Interviewer: The target is a ribonuclease from the Parcubacteria group: MARYIIGVDEVGRGPLAGPVTVGAVVAKGRLNFLRGIKDSKKLSARQREEWTQKIKTYNLKHKTFSFSLASVGPALIDKIGVSAAARLAVGRCLAKLNKKGFRCRAASRKILLDGSLYAPRTYVNQQTIIKGDEKIPLIAAASIFAKIWRDKKMVRLHEQFPKYRFDLHKGYGTKLHCKLVKKHGLCDIHRRSFCGRLV

The starting nanobody is: QVQLQESGGGLVQAGGSLRLSCAASGSILSIEYTGWYRQAPGKQRELLASIYDDGTTTYADSVKDRFTISRDNAKNTVYLQINSLKPEDTAVYYCNSDILTRGGFIEEYWGQGTQVTVSS

Backbone model:
């Protein structure tokens, strides 16, 4: 009997601006289809899109995968810290999957989370895996979906705040981003708690 | 079959107000993002306001004091209240949403647009 496994990862912990984003991917059956998948940081943008299209196409026929995403923005990150914000987003992702009927709290639903992430304690069958995005294909898949969606949000935020080039650095503290913050100050989507040494 | 439909546009006198609606229909679990854009003839499309899955809102500086984005998740509808309208606000207004469907994927959708015309 195939059991559902849920892979969870976050992206966007380190940026100076924009949200932290968590992806959760549920799968049933064998995961051999994901052979060769790497975490989002090791893939080009084109490779990430190719993987998402492969997964979507496979799922049209086989109904093997489902996923959810959730973000927490800079204001709440400043209030509670990025680690707590990421864990809040984990809970939101799992709630969305429960609305689809996956019953993620059941003991038969193994939840594998990357790094330091935890789900709420009501999810009785969860395991946090150090470097899980390198070890567990489903966690790597979660990172890819999360990265694509977060990057899309950052491109949209560039349209609203064009002085900062969020389209290039996606909010990360690159030399360009830091130079632009020193020149223009912070905008509404900067994580003020992360930017103290720049102002 | 998810579709976005804008409504609430029309002809209005300068200084007036309109409430634009972006209603999503079809097999929807949640709306994860909505942005309102406008495009005047001969100009590039401009992002005016966004509302994100966590309820965060952002606004372009040109409209920050006059426009308000909000949502009603029960109705799958996002609103743009546009106040103190000026002739330069004349444009087609579009909504753009990322929607989690019952098929399990988040996909991007655009509405067809609603015309706002502000007479002097």
């Amino acid at each position: 009997m195939a059991r559902y496994i849920i892979g969870v990862d976050e992206v966007g912990r380190g940026p100076l601006a924009g949200p932290v984003t968590v992806g959760a991917v549920v799968a049933k059956g064998r995961l051999n289809f994901l052979r060769g998948i790497k975490d989002s940081k090791k893939l080009s943008a084109r490779q990430r899109e190719e993987w998402t299209q492969k997964i979507k196409t496979y799922n049209l026929k086989h109904k093997t995968f489902s996923f959810s995403l959730a973000s927490v923005g800079p204001a709440l990150i400043d209030k509670i810290g990025v680690s707590a914000a990421a864990r809040l987003a984990v809970g939101r992702c799992l709630a969305k999957l429960n609305k689809k009927g996956f019953r993620c709290r059941a003991a038969s639903r193994k939840i594998l989370l990357d790094g330091s992430l935890y789900a709420p304690r009501t999810y009785v069958n969860q395991q946090t895996i150090i470097k899980g995005d390198e070890k567990i294909p489903l966690i790597a898949a979660a990172s890819i979906f999360a990265k694509i969606w977060r990057d899309k949000k950052m491109v949209r935020l560039h349209e609203q705040f064009p002085k900062y080039r969020f389209d290039l650095h996606k909010g990360y503290g690159t030399k360009l981003h830091c130079k632009l913050v020193k020149k223009h100050g912070l905008c509404d989507i900067h994580r003020r708690s992360f930017c103290g040494r720049l102002v | 079959q998810v579709q976005l439909q804008e409504s609430g546009g029309g002809l209005v006198q300068a200084g007036g107000s309109l409430r634009l609606s972006c209603a999503a229909s079809g097999s929807i679990l949640s709306i994860e993002y909505t942005g309102w854009y406008r495009q005047a003839p001969g100009k590039q499309r401009e992002l005016l306001a966004s509302i994100y899955d966590d309820g965060t809102t952002t606004y372009a500086d040109s409209v920050k004091d006059r426009f308000t984005i909000s949502r009603d998740n029960a109705k799958n509808t996002v609103y743009l209240q546009i106040n103190s309208l000026k002739p330069e606000d004349t444009a087609v207004y579009y909504c753009n949403s990322d929607i989690l469907t019952r098929g399990g994927f988040i996909e991007e959708y655009w509405g067809q647009g609603t015309q706002v015309t502000v007479s002097s």

Designer: Every structure and binding outcome here is computed rather than measured.

Interviewer: Does T58S, in CDR2, make this a better binder?

Designer: No, it's predicted to be about the same. Serine keeps both of threonine's hydrogen bonds to target Gln160 and also touches Phe161, so the methyl group seems dispensable. The baseline keeps threonine.

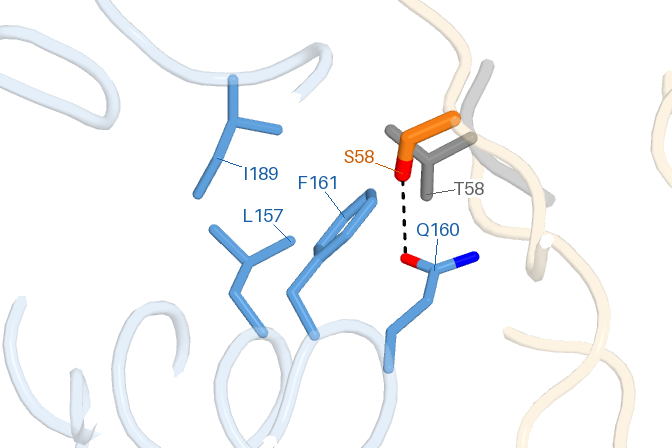
T58S near target Gln160 and Phe161, with the old side chain gray, the new one orange and target residues blue. Here and below, any dashes link polar atoms that lie close in one sampled model; only those that persist from model to model count as bonds in the text.

Interviewer: Give me a call on Y52I in CDR2 with L100K in CDR3: keep, cut, or indifferent?

Designer: Cut; predicted binding worsens greatly. Binder Tyr52 rests against target Lys153 and Leu157, and binder Leu100 against target Lys100. The mutant has no reliable pose, so lost aromatic packing and repulsion between lysines are only possibilities.

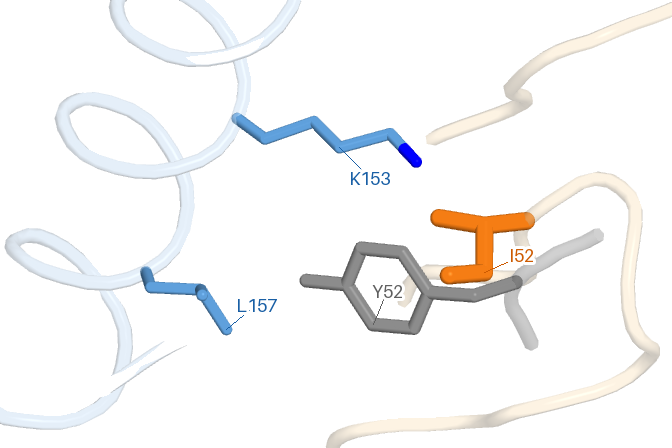
Y52I beside target Lys153 and Leu157.

Interviewer: Assess whether D53G, in CDR2, damages binding.

Designer: It does; modelled binding suffers. The aspartate hydrogen-bonds to the backbone of target Ser71 and forms a salt bridge with Lys153. Glycine has no side chain for either job, a likely cause, though the mutant's placement is uncertain.

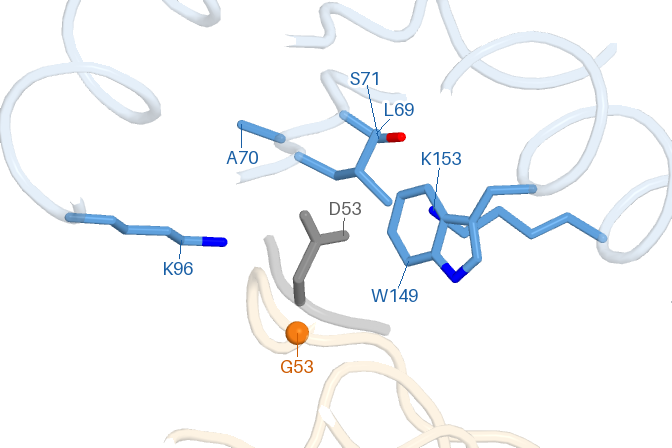
D53G near target Ser71, Lys96 and Lys153.

Interviewer: If we make L29W in CDR1 and T101I in CDR3, do we lose affinity?

Designer: No, predicted affinity is kept, though neither mutation is adopted. Tryptophan leans on target Lys100 just as leucine does, and binder position 101 makes no lasting contact either way.

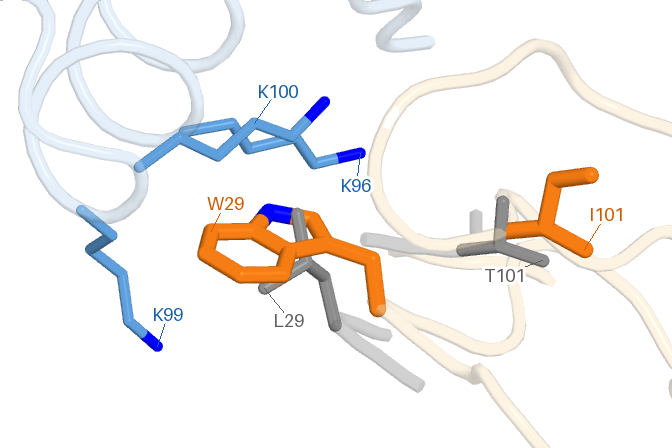
L29W and T101I with target Lys96, Lys99 and Lys100.

Interviewer: Does D53Y improve the binder?

Designer: No, it's predicted to be far worse, with no dependable pose. Tyrosine removes the charge that pairs with target Lys153, and its ring may crowd the backbone around Ser71.

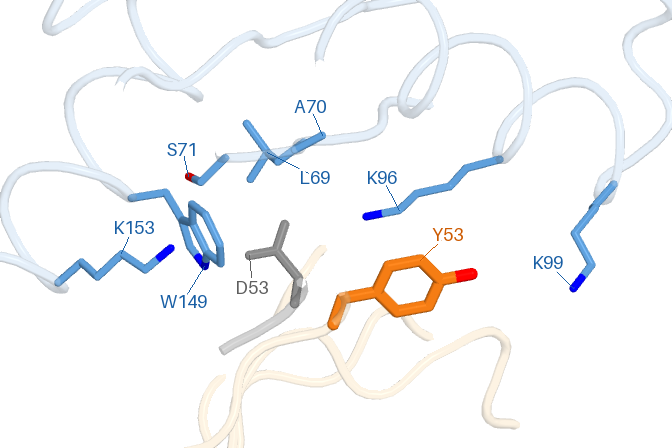
D53Y near target Ser71, Trp149 and Lys153.

Interviewer: What's your call on Y33Q, in CDR1?

Designer: Indifferent; computed binding is flat, and tyrosine stays. Glutamine trades packing against target Arg156 for Trp149, while binder Tyr52 picks up Arg156, which may compensate.

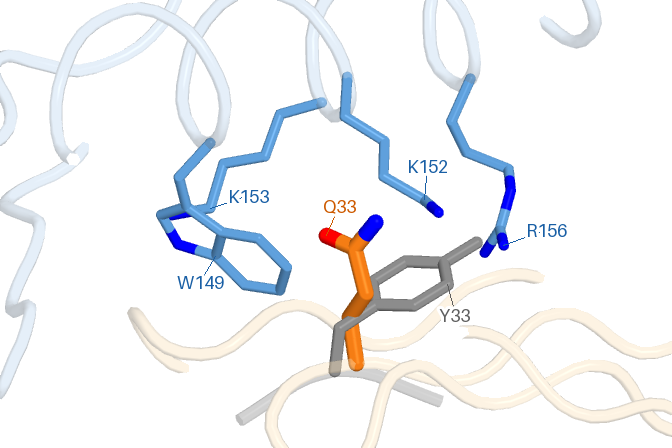
Y33Q with target Trp149 and Arg156.

Interviewer: Assess whether F105V, in CDR3, harms binding.

Designer: It does; predicted binding weakens. The phenylalanine lies against target Lys56, Asn59 and Phe67. Valine is hydrophobic too but probably too short to span that patch, although there is no trustworthy pose to confirm it.

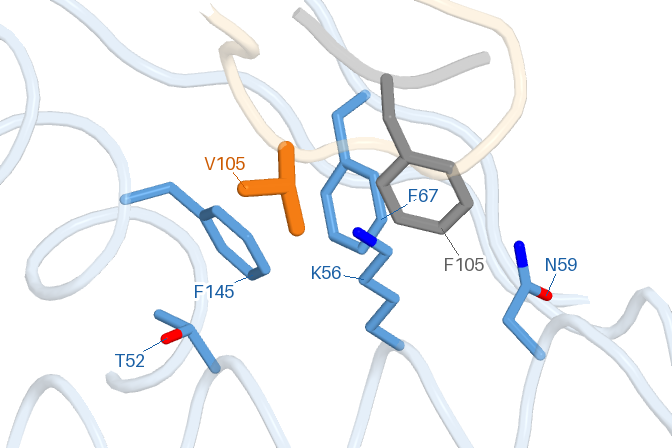
F105V near target Lys56, Asn59 and Phe67.

Interviewer: If we make D54G in CDR2 and E107Y in CDR3, do we lose affinity?

Designer: Yes, predicted affinity falls sharply. Binder Asp54 hydrogen-bonds to the backbone of target Gly73, and binder Glu107 pairs with target Lys56. Both carboxylates go at once and the mutant can't be placed reliably, so neither mutation takes the blame alone.

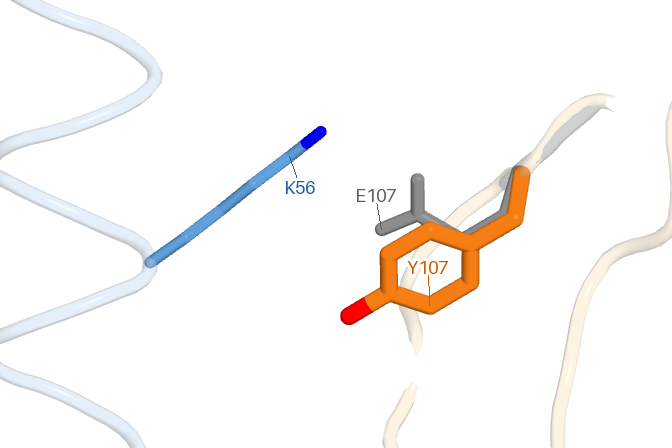
E107Y near target Lys56, with the mutant laid onto the baseline's pose.

Interviewer: Do E32D in CDR1 and I106V in CDR3 make a better binder?

Designer: Yes, a far better one by prediction, and it becomes the baseline. Each side chain loses a carbon. Aspartate retains the salt bridge to target Lys96 and the packing against Trp149. Valine touches target Leu69, where isoleucine also reaches Phe67 and Trp149. These contacts don't explain the gain, and neither mutation can be credited separately.

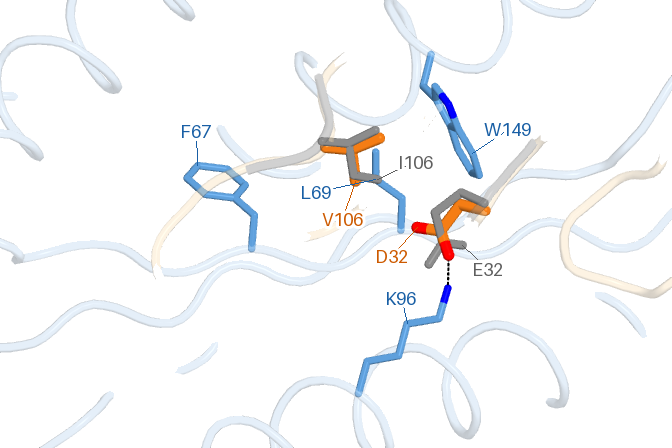
I106V and E32D with target Phe67, Leu69, Lys96 and Trp149.

Interviewer: Keep, cut, or indifferent on Y52F?

Designer: Keep; predicted binding improves greatly, so it joins the baseline. The ring still sits against target Lys153 and Leu157, while binder Asp98 switches from hydrogen-bonding to target Trp149 to packing against it. Only a hydroxyl is removed, so perhaps the site prefers a ring with no polar group to pull out of water.

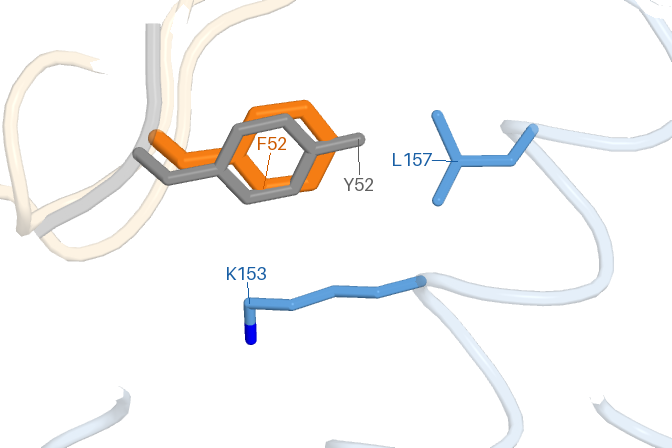
Y52F beside target Lys153 and Leu157.

Interviewer: Assess whether R102E, in CDR3, damages binding.

Designer: It does; modelled binding suffers badly. Arginine only grazes target Lys100. Glutamate gains a backbone hydrogen bond there, but binder Leu29 comes away from target Lys96 and Lys99, and binder Leu100 from target Lys100. The charge reversal may shift the loops at the expense of that packing.

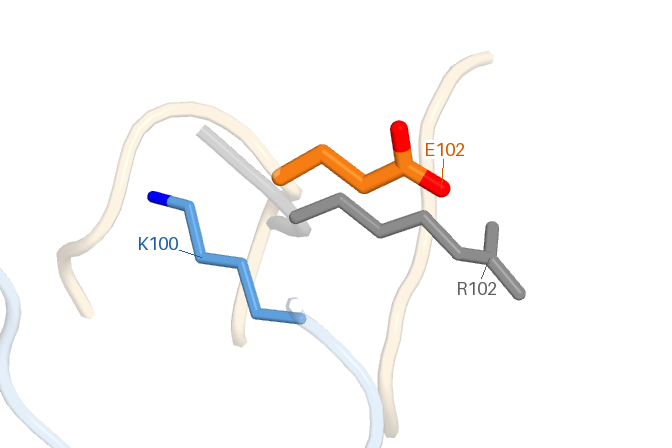
R102E beside target Lys100.

Interviewer: If we make T58P in CDR2 and D98E in CDR3, do we lose affinity?

Designer: Yes, computed affinity drops steeply. Proline touches target Gln160 and Phe161 but, lacking a hydroxyl and a backbone NH, loses threonine's hydrogen bonds to Gln160. Glutamate preserves the salt bridge to target Arg156 but gives up packing against Trp149. Either mutation could be responsible.

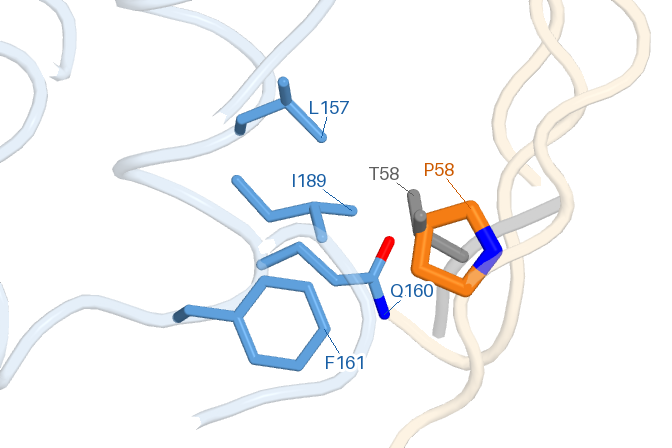
T58P near target Leu157, Gln160 and Phe161.

Interviewer: Does Y59R, in CDR2, make it a better binder?

Designer: No, the prediction is essentially unchanged, and the baseline stands. Tyrosine merely brushes target Gln160, and arginine brushes Gln160 and Phe161, suggesting a peripheral position.

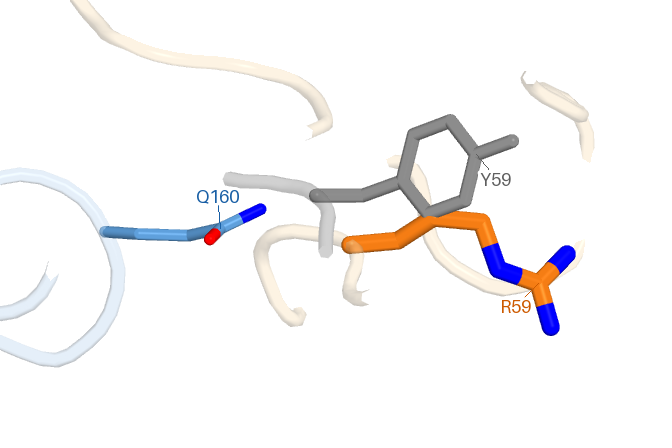
Y59R beside target Gln160.

Interviewer: Give me a call on D54N.

Designer: Cut; predicted binding is much worse. Asparagine is nearly the same shape but neutral, and it loses the hydrogen bond to the backbone of target Gly73, only skimming that residue, Ser71, Val72 and Arg92. Binder Leu29 and Leu100 also lose some packing. The carboxylate, a stronger hydrogen-bond acceptor, probably helps anchor CDR2.

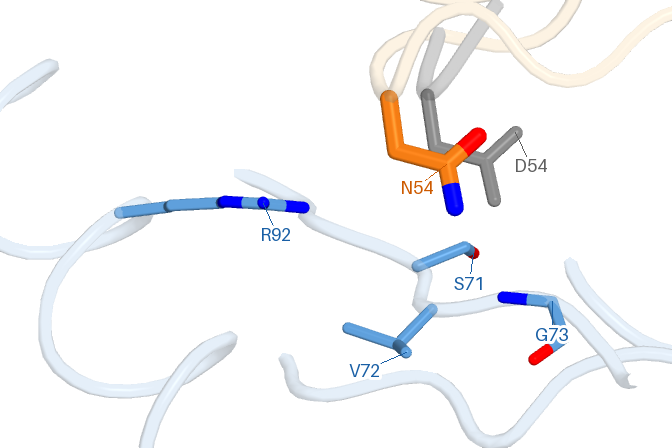
D54N with target Ser71, Val72, Gly73 and Arg92.

Interviewer: Assess whether Y33W damages binding.

Designer: It doesn't; predicted binding improves, and this mutant becomes the baseline. Tryptophan keeps tyrosine's contact with target Arg156 and extends to Lys153, which also gains a salt bridge from binder Asp98. A broader ring plausibly suits these long, positive side chains, outweighing some lost contacts at binder Leu47 and Thr58.

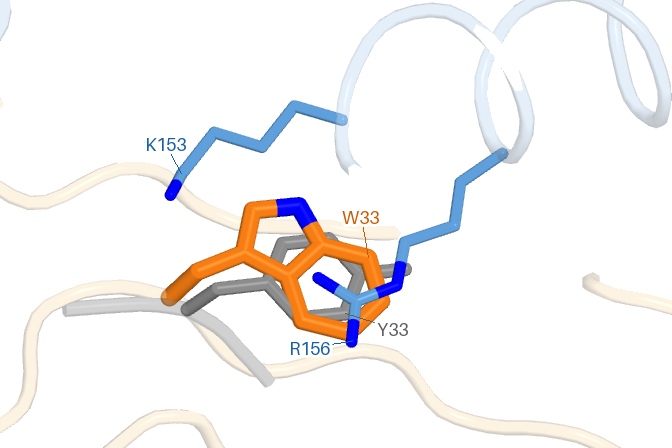
Y33W beside target Lys153 and Arg156.

Interviewer: If we make R102K, do we lose affinity?

Designer: No, expected affinity holds, and arginine stays. Lysine makes a backbone hydrogen bond to target Lys100, as glutamate does, but preserves the positive charge and the leucines' packing. That bond alone therefore seems to decide little.

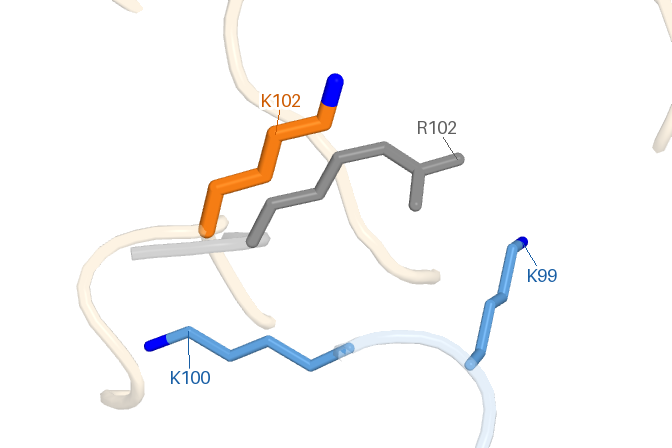
R102K near target Lys99 and Lys100.

Interviewer: Does D53L make a better binder?

Designer: No, a far worse one is predicted. In this baseline the aspartate holds the backbone of target Ser71 and pairs with Lys96. Leucine's side chain can do neither, and no convincing pose emerges. With glycine and tyrosine also losing, the carboxylate looks more important than size.

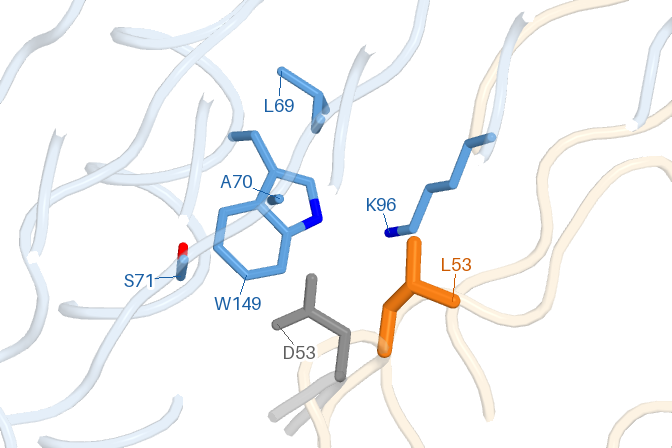
D53L near target Ser71 and Lys96.

Interviewer: Keep, cut, or indifferent on L29Y?

Designer: Indifferent; modelled binding is flat, so leucine remains. Tyrosine still rests on target Lys100 and exchanges packing against Lys99 for a backbone hydrogen bond. As with tryptophan, another bulky side chain appears to serve equally well.

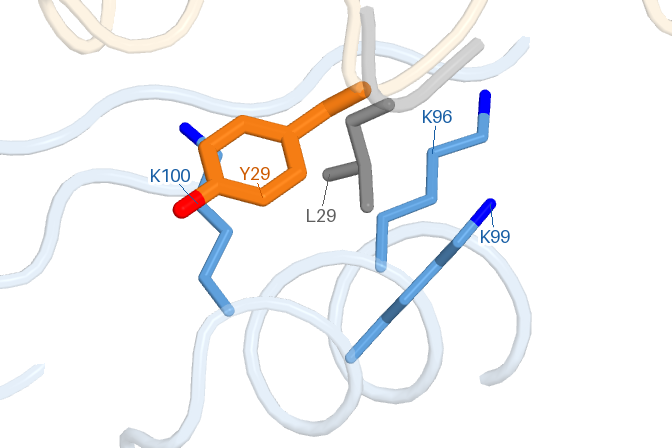
L29Y with target Lys96, Lys99 and Lys100.

Interviewer: Which design comes out best?

Designer: The one carrying E32D, Y33W, Y52F and I106V, predicted to bind far better than the start: QVQLQESGGGLVQAGGSLRLSCAASGSILSIDWTGWYRQAPGKQRELLASIFDDGTTTYADSVKDRFTISRDNAKNTVYLQINSLKPEDTAVYYCNSDILTRGGFVEEYWGQGTQVTVSS

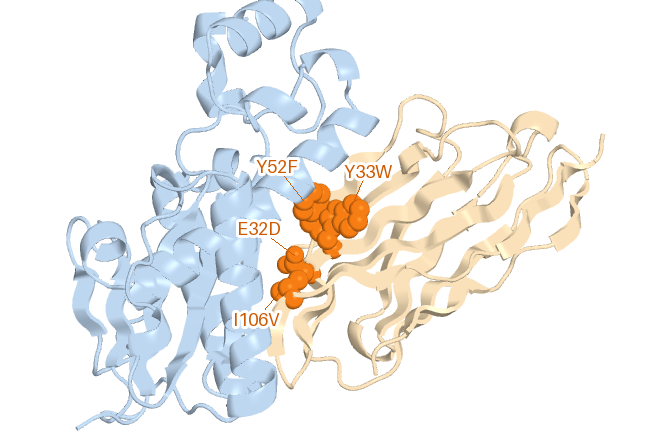
The final complex, with the target pale blue, the binder pale orange and the mutated side chains as orange spheres.

Interviewer: What does this target want from a binder?

Designer: The predictions favor acidic side chains placed precisely on a basic surface. The clearest cases are binder Asp53 and Asp54, holding the target backbone at Ser71 and Gly73. In the final model, binder Asp32, Asp98, Glu107 and Glu108 also form salt bridges among target Lys56, Lys152, Lys153 and Arg156, though none is tested alone.

They also favor aromatic packing: binder Trp33 and Phe52 along the target helix bearing Lys153, Arg156 and Leu157, and binder Phe105, with Val106 beside it, around target Phe67. At binder position 58, a small hydroxyl-bearing residue suits target Gln160, while binder positions 29 and 59 look more tolerant.

The predictions argue against removing the binder's carboxylates at 53 or 54, shrinking its ring at 105 to valine, or assuming that any added acid helps: at binder position 102, arginine or lysine fares far better than glutamate, even next to a target lysine.